Target sequence, bacterial exodeoxyribonuclease 7 small subunit: MSKRTFESAMKRLEEIVSALEQGNLTLEQSLKMYEEGVELTKFCSSKLEEAESKIKLLSKNRDAFEVKSTDL

Starting minibinder sequence, 93 residues: SSLRSRTISRFRRRAISLVNDIMEYLLEARPDDEELRKDFEKIIELSKKSPKEMLKFLEEKKEKWIKKFKEDGASEDEIELLEIMYDMLFKLA

Predicted structure:
């Protein structure tokens, strides 16, 4: 069984937001879901930052050879 | 919409941008690989019309891309970018 991925974290975050917006939760349930949501937000942000930094670094190293980028 | 709903939308937008950046990088590194270019163009087309077919196409192609990249002497970074792109595309579907 794989651990948390960007995909699974995003799906769970969407479920948490939906549950919190419905307002049918006890205070305890809401706090627990809110804390999980904060954790998942940090996870998703960290994963995106890592990947964004990697592609920026790789692109910078390649551009040292005067390669012109083209939009796809 | 709530702040968390806007956060999810922002994450999706960043993931799309990341996929586009990865595709551009890999295609520029392999300018003569017409099959790779056609595969990436197919993914973009399918993402707009049939996400289910996009996922099927991705599953069929991932191992072929990895194998060809390794045969061509691709760096571990290039292989990792393929894996990242794959993971992000699964979320977009």
């Amino acid at each position: 069984m794989s651990k948390r991925t960007f995909e699974s974290a995003m799906k769970r975050l969407e479920e948490i937001v939906s549950a919190l917006e419905q307002g049918n939760l006890t205070l305890e349930q809401s706090l627990k879901m809110y804390e999980e949501g904060v954790e998942l937000t940090k996870f998703c942000s960290s994963k995106l930052e890592e990947a964004e930094s990697k592609i920026k670094l790789l692109s910078k190293n390649r551009d040292a050879f005067e390669v012109k980028s083209t939009d796809l | 919409s709530s702040l968390r709903s806007r956060t999810i939308s922002r994450f999706r937008r960043r993931a799309i941008s990341l996929v586009n950046d990865i595709m551009e990088y890999l295609l520029e590194a392999r300018p003569d690989d017409e099959e790779l270019r056609k595969d990436f163009e197919k993914i973009i087309e399918l993402s707009k019309k049939s996400p289910k077919e996009m996922l099927k196409f991705l599953e069929e192609k991932k191992e072929k891309w990895i194998k060809k990249f390794k045969e061509d002497g691709a760096s571990e970074d290039e292989i990792e970018l393929l894996e990242i792109m794959y993971d992000m595309l699964f979320k977009l579907a």

The site was an extended helical surface where hydrophobic target residues (F6, M10, L13, V17, L48, I55, L58) lay among charged ones (E7, E14, E52, K54, R62). The binder engaged it through helices 1 and 4 and its N-terminal loop. All structures and binding effects were computed rather than measured. Mutations were made in the binder, each trial being compared with the parent sequence, the best design up to that point.

## Trial 1

R to L at position 14 with Y to I at position 25 gave a large predicted loss. In the parent sequence, binder R14 formed a salt bridge with target E52, and binder Y25 lay against target I55, L58, S59 and R62. The variant could not be placed reliably, so the loss of these helix 1 contacts was only a possible cause.

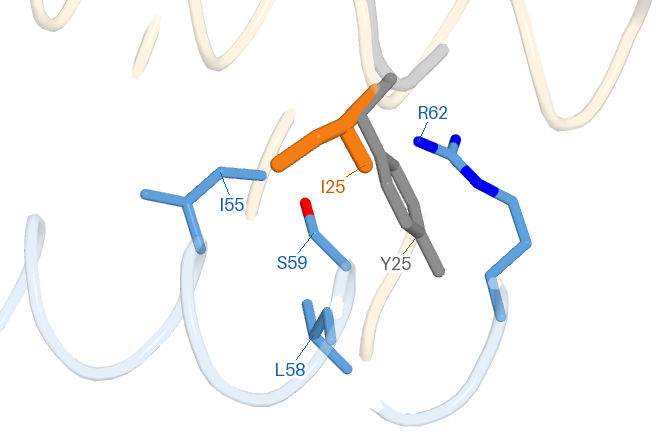
Y to I at position 25, laid onto the parent's pose, with the old side chain gray, the new one orange and target I55, L58, S59 and R62 blue. Throughout, dashed lines are the polar contacts of just the one model drawn; the text counts only contacts that most of the models share.

## Trial 2

R to Y at position 4 and I to Y at position 8 were expected to reduce affinity. Both tyrosines made hydrogen bonds, but position 4 left target V17, position 8 left target L13, and binder R12 lost its salt bridge to target E14. The new bonds apparently did not compensate.

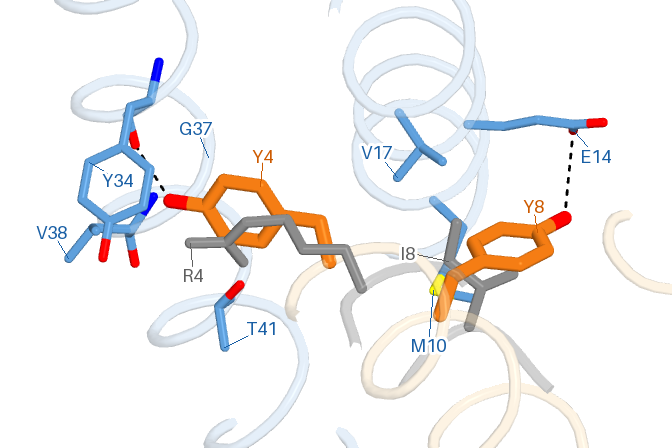
R to Y at position 4 and I to Y at position 8, with target M10, E14, V17 and Y34.

## Trial 3

R to V at position 14 with Y to H at position 25 left predicted binding about level, and the parent sequence was kept. The binder adopted another pose, with its V14 against target L20 and E21 and its H25 lacking a steady partner. The tie therefore said little about the original interface.

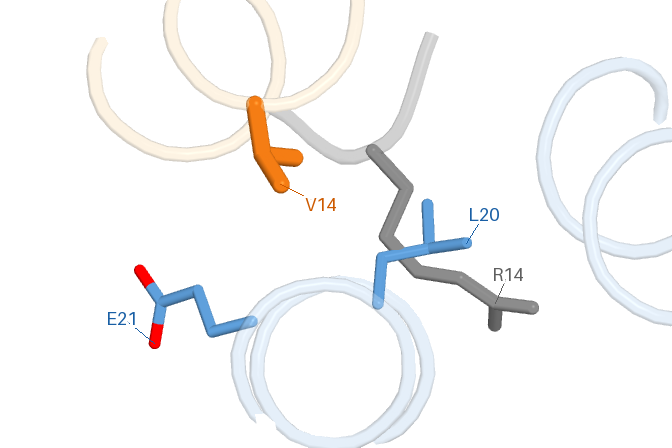
R to V at position 14, with the old binder laid onto the new pose near target L20 and E21.

## Trial 4

I to V at position 8, F to L at position 11 and R to Q at position 14 were together predicted to be harmless, but were not carried forward. Valine still touched target L13 and E14, and leucine retained target M10 and C44. Glutamine kept target L48 without the bridge to target E52, suggesting that this charge pair was dispensable here.

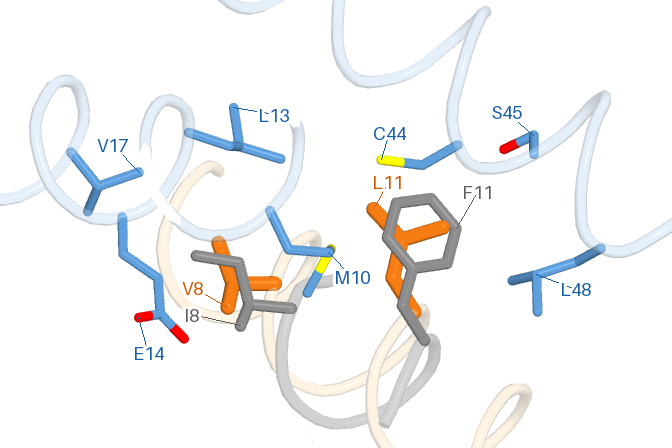
F to L at position 11 and I to V at position 8, with target M10, L13, E14 and C44.

## Trial 5

R to M at position 14 and E to Q at position 28 were predicted to diminish binding sharply. They removed the charges that had paired with target E52 and R62, and no dependable pose emerged. Since glutamine had been tolerated at position 14, losing the arginine alone seemed an insufficient explanation.

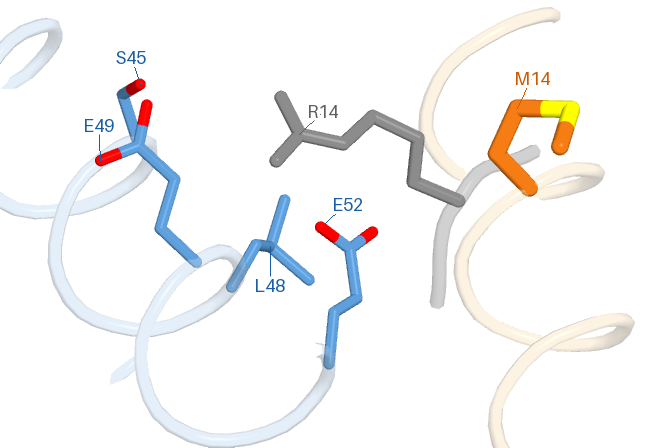
R to M at position 14, laid onto the parent's pose, with target S45, L48, E49 and E52.

## Trial 6

The variant with I to K at position 8 and F to R at position 90 underperformed greatly in silico. Lysine paired with target E14, while binder R12 lost that pairing and position 8 no longer covered target L13. Arginine only grazed target E7. Matching the target's negative charges appeared to be a poor substitute for nonpolar packing.

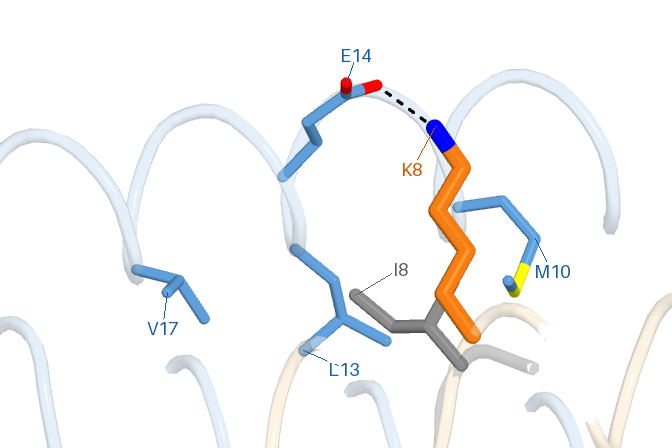
I to K at position 8, with target M10, L13, E14 and V17.

## Trial 7

F to S at position 11 with E to W at position 28 produced a large predicted loss. Binder F11 had nestled among target M10, T41, C44, S45 and L48, whereas serine reached only M10, probably leaving this pocket underfilled. Tryptophan exchanged a salt bridge to target R62 for packing against target R62, F65 and E66.

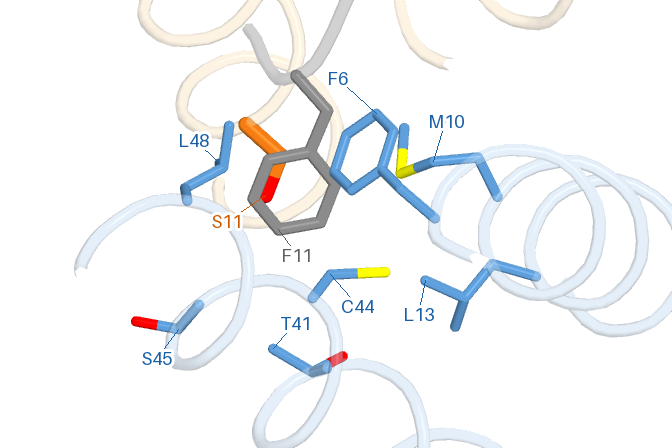
F to S at position 11, with target M10, T41, C44, S45 and L48.

## Trial 8

T to L at position 7, I to Y at position 8 and K to L at position 91 were predicted to be harmful. Binder L7 gained packing against target T41, but target E14 lost its salt bridges to binder positions 12 and 91. As in trial 2, the tyrosine bonded to target E14 and may have displaced binder R12.

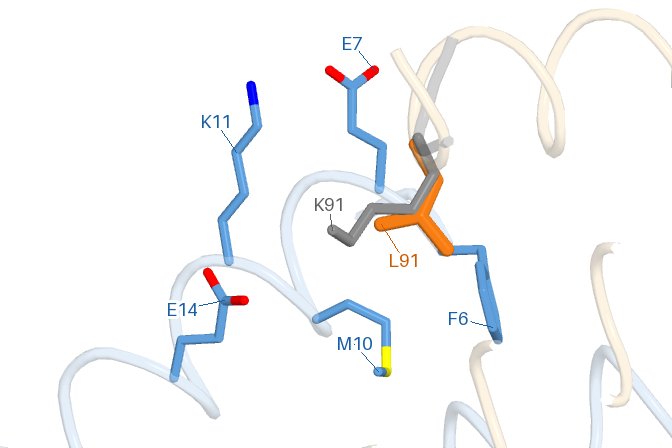
K to L at position 91, with target F6, E7, M10 and E14.

## Trial 9

F to M at position 11, R to K at position 12 and Y to K at position 25 brought a predicted loss. Methionine touched less of the pocket, while binder K12 preserved the bridge to target E14. Binder K25 gave up target L58 and put a positive charge near target R62, a plausible source of repulsion.

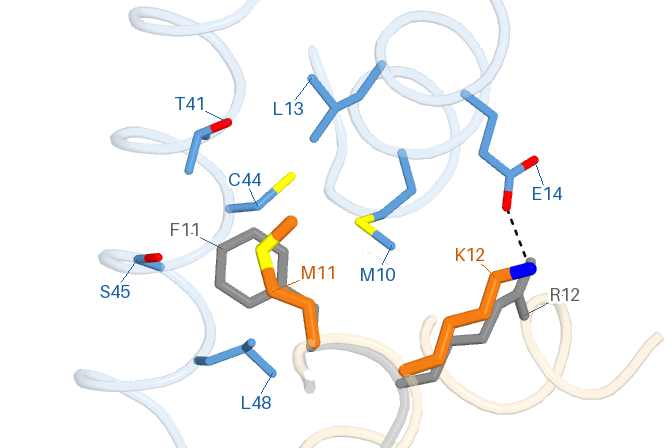
F to M at position 11 and R to K at position 12, with target M10, E14, C44 and L48.

## Trial 10

I to K at position 8 with F to L at position 90 was expected to reduce affinity severely. The modelled complex was too uncertain to interpret. Lysine at position 8 was shared with trial 6, suggesting that charge was unwelcome beside target L13, although both trials also replaced binder F90.

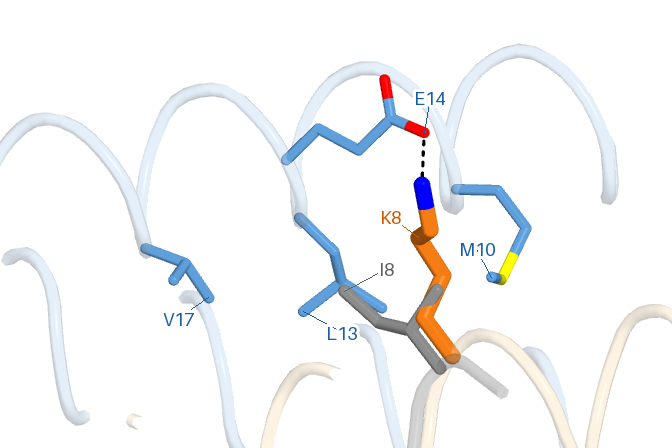
I to K at position 8, with target M10, L13, E14 and V17.

## Trial 11

With F to N at position 11 and E to S at position 24, the binder underperformed in silico. Asparagine hydrogen-bonded to target S45 and touched L48, but lost target M10, T41 and C44. Position 24 had no stable target contact before or after, making poorer pocket filling the likelier cause.

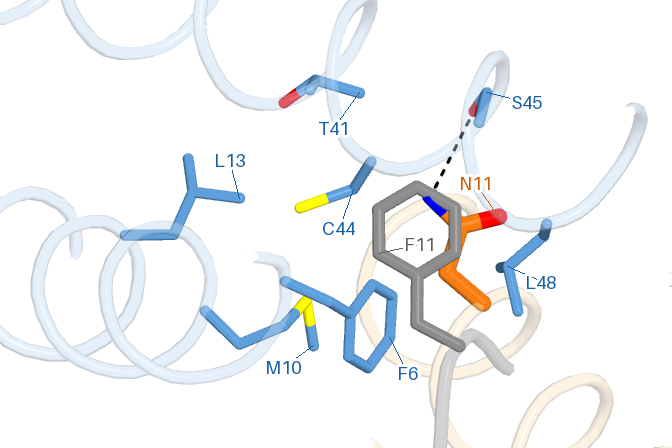
F to N at position 11, with target M10, C44, S45 and L48.

## Trial 12

L to H at position 81, M to I at position 88 and K to M at position 91 were predicted to be very harmful. In the parent sequence, these helix 4 residues spanned the target from F6 to L58. No reliable arrangement was obtained, though a polar histidine beside target I55 and L58 could have disturbed the hydrophobic face.

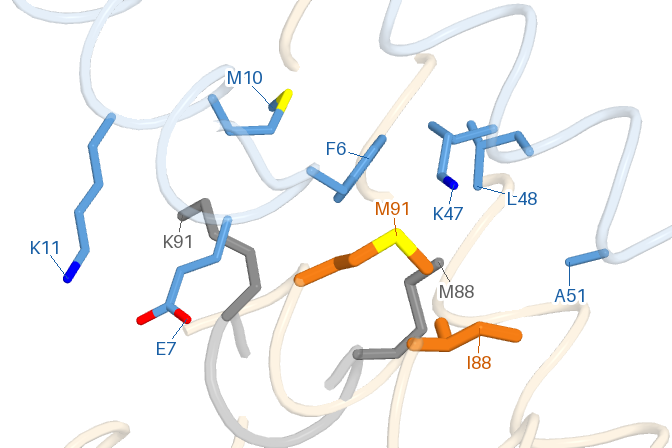
K to M at position 91 and M to I at position 88, with target F6, E7, M10 and L48.

## Trial 13

F to H at position 11, E to D at position 28 and M to W at position 88 were predicted to diminish binding. Histidine kept part of the pocket, and tryptophan added target K47. However, the shorter aspartate formed no salt bridge with target R62, binder Y25 lost target I55, and binder R12 lost its bridge to target E14. Any of these could have contributed.

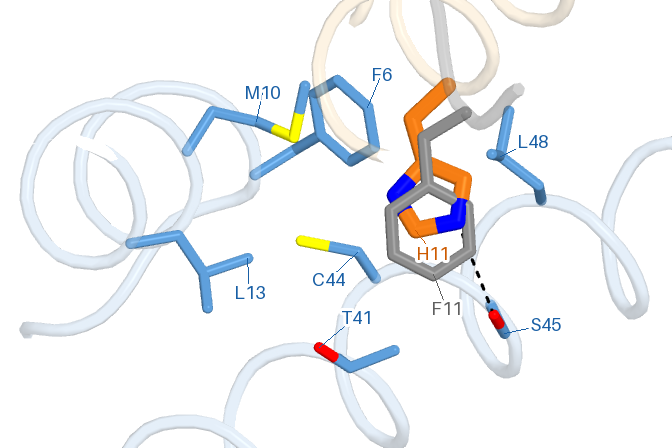
F to H at position 11, with target M10, C44, S45 and L48.

## Trial 14

F to M at position 11 with I to M at position 84 gave a predicted gain and became the parent sequence. Binder M11 touched target M10, C44 and L48, a smaller patch than phenylalanine had covered. Binder M84 reached target E50 as well as A51, and binder L3 gained target V17. These additions may have outweighed the reduced pocket contact.

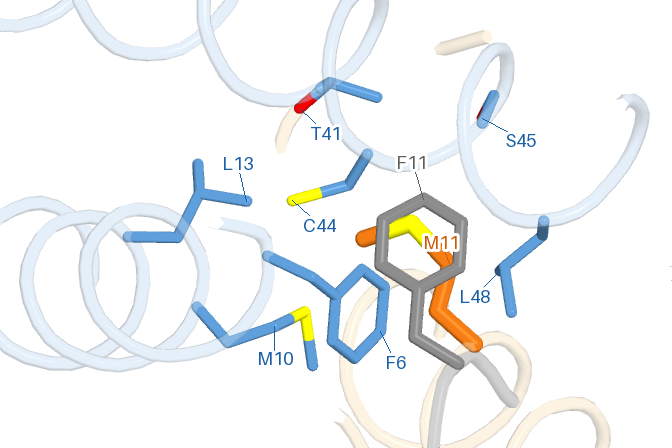
F to M at position 11, with target M10, T41, C44 and L48.

## Trial 15

M to F at position 11 and K to W at position 91 were expected to enhance affinity, and both were carried forward. The restored phenylalanine added target L13, T41 and S45, consistent with fuller occupation of the pocket. Tryptophan lay against target F6, E7 and M10 and replaced the salt bridge to target E14 with a hydrogen bond. Neither mutation was tested alone.

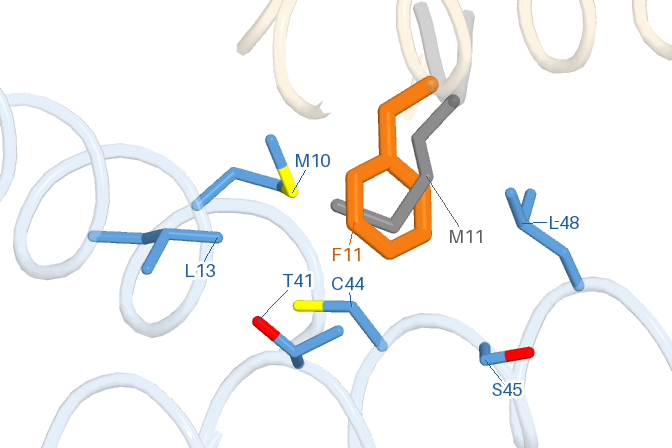
M to F at position 11, with target M10, L13, T41, C44, S45 and L48.

## Trial 16

R to S at position 4, M to I at position 84 and W to D at position 91 were predicted to boost binding, yielding a new parent sequence. Serine scarcely met the target, but binder L3 settled against target V17, Y34 and G37, perhaps using room vacated by arginine. Binder I84 returned to target A51. Aspartate kept contact with target F6, E7 and M10, though the contacts did not explain why an acid would suit this acidic region.

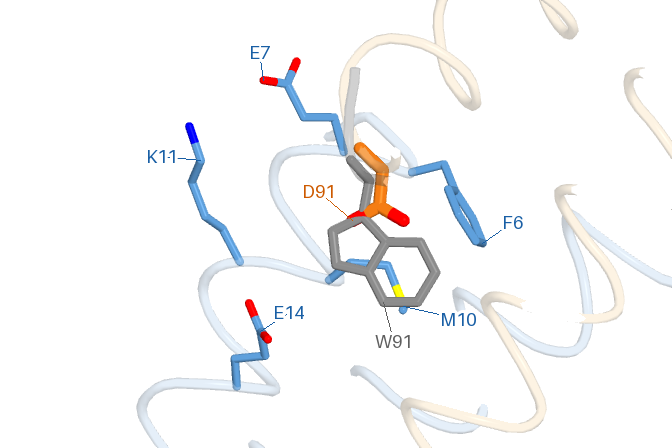
W to D at position 91, with target F6, E7, M10, K11 and E14.

## Trial 17

I to V at position 84 with F to K at position 90 was neutral in silico, so the parent sequence stood. Valine nearly lost touch with target A51, while lysine added a salt bridge to target E7. The effects may have cancelled, or both may have been small.

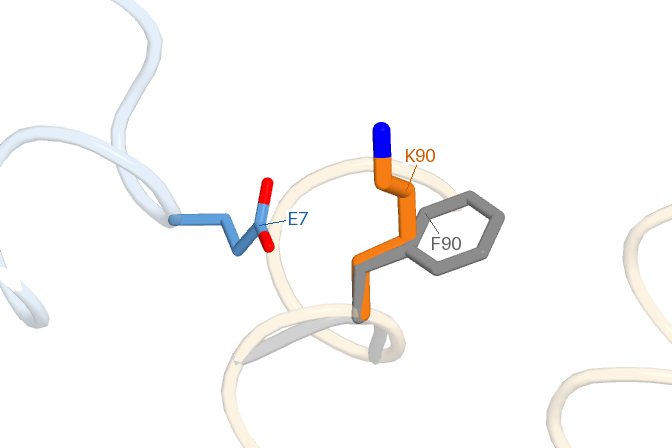
F to K at position 90, with target E7.

## Trial 18

A to S at position 15 and L to I at position 18 were predicted to be harmless and were not retained. Serine still met target F6. Isoleucine kept target A51 and E52 and picked up target L48, which binder M88 released. Similar side-chain sizes probably preserved the fit.

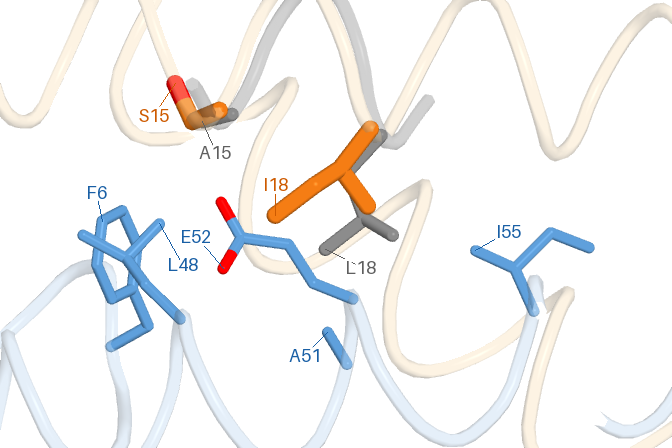
L to I at position 18 and A to S at position 15, with target F6, L48, A51 and E52.

## Trial 19

L to Y at position 3 with I to V at position 8 resulted in a predicted loss. Tyrosine gained target V38 but left L13, and both positions lost target V17. Valine had been tolerated in trial 4, pointing toward the tyrosine, although that parent sequence differed.

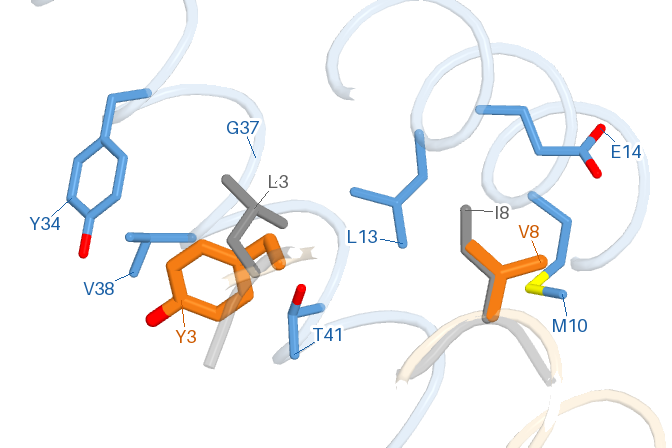
L to Y at position 3 and I to V at position 8, with target L13, E14, Y34, G37 and V38.

## Overall best design

The best sequence came from trial 16: SSLSSRTISRFRRRAISLVNDIMEYLLEARPDDEELRKDFEKIIELSKKSPKEMLKFLEEKKEKWIKKFKEDGASEDEIELLEIMYDMLFDLA

It far outperformed the start in silico and had a confidently modelled interface. Because positions 11 and 84 had reverted, its net mutations were R to S at position 4 and K to D at position 91.

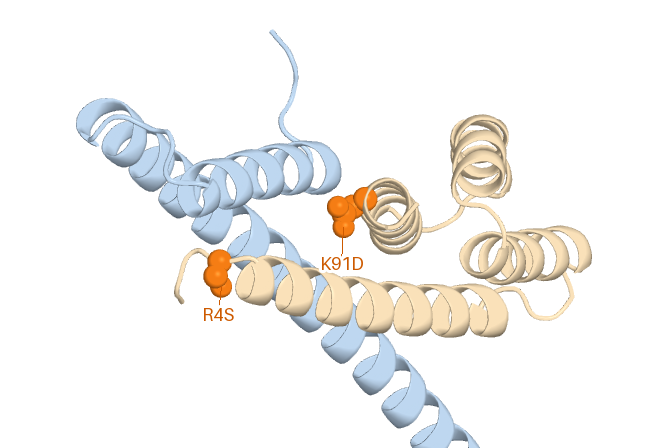
The whole final complex, with the target pale blue, the binder pale orange and side chains that differ from the start as orange spheres.

## What the predictions favored

The predictions favored a sizeable hydrophobic residue at binder position 11, in the pocket around target M10, C44 and L48. Phenylalanine made the broadest contact, while methionine and leucine were accommodated in some combinations. Leucine at position 3 and isoleucine at position 8 covered target L13 and V17. A small serine at position 4 was favored together with aspartate at position 91, where a positive charge was unnecessary.

Farther along, the best design kept binder Y25 and L81 against target I55 and L58, binder I84 against target A51, and binder M88 against target F6 and L48. Salt bridges joined binder R12, R14 and E28 to target E14, E52 and R62, respectively, and binder D77 and E80 to target K54. Positions 15 and 18 tolerated conservative mutations.

The predictions disfavored variants with lysine or tyrosine at position 8, serine, asparagine or histidine at position 11, tyrosine at position 3, or lysine at position 25. Predicted losses also accompanied each replacement of binder E28 and repeated breakage of the binder R12 salt bridge. Since every trial combined mutations, these preferences for individual positions remained inferences.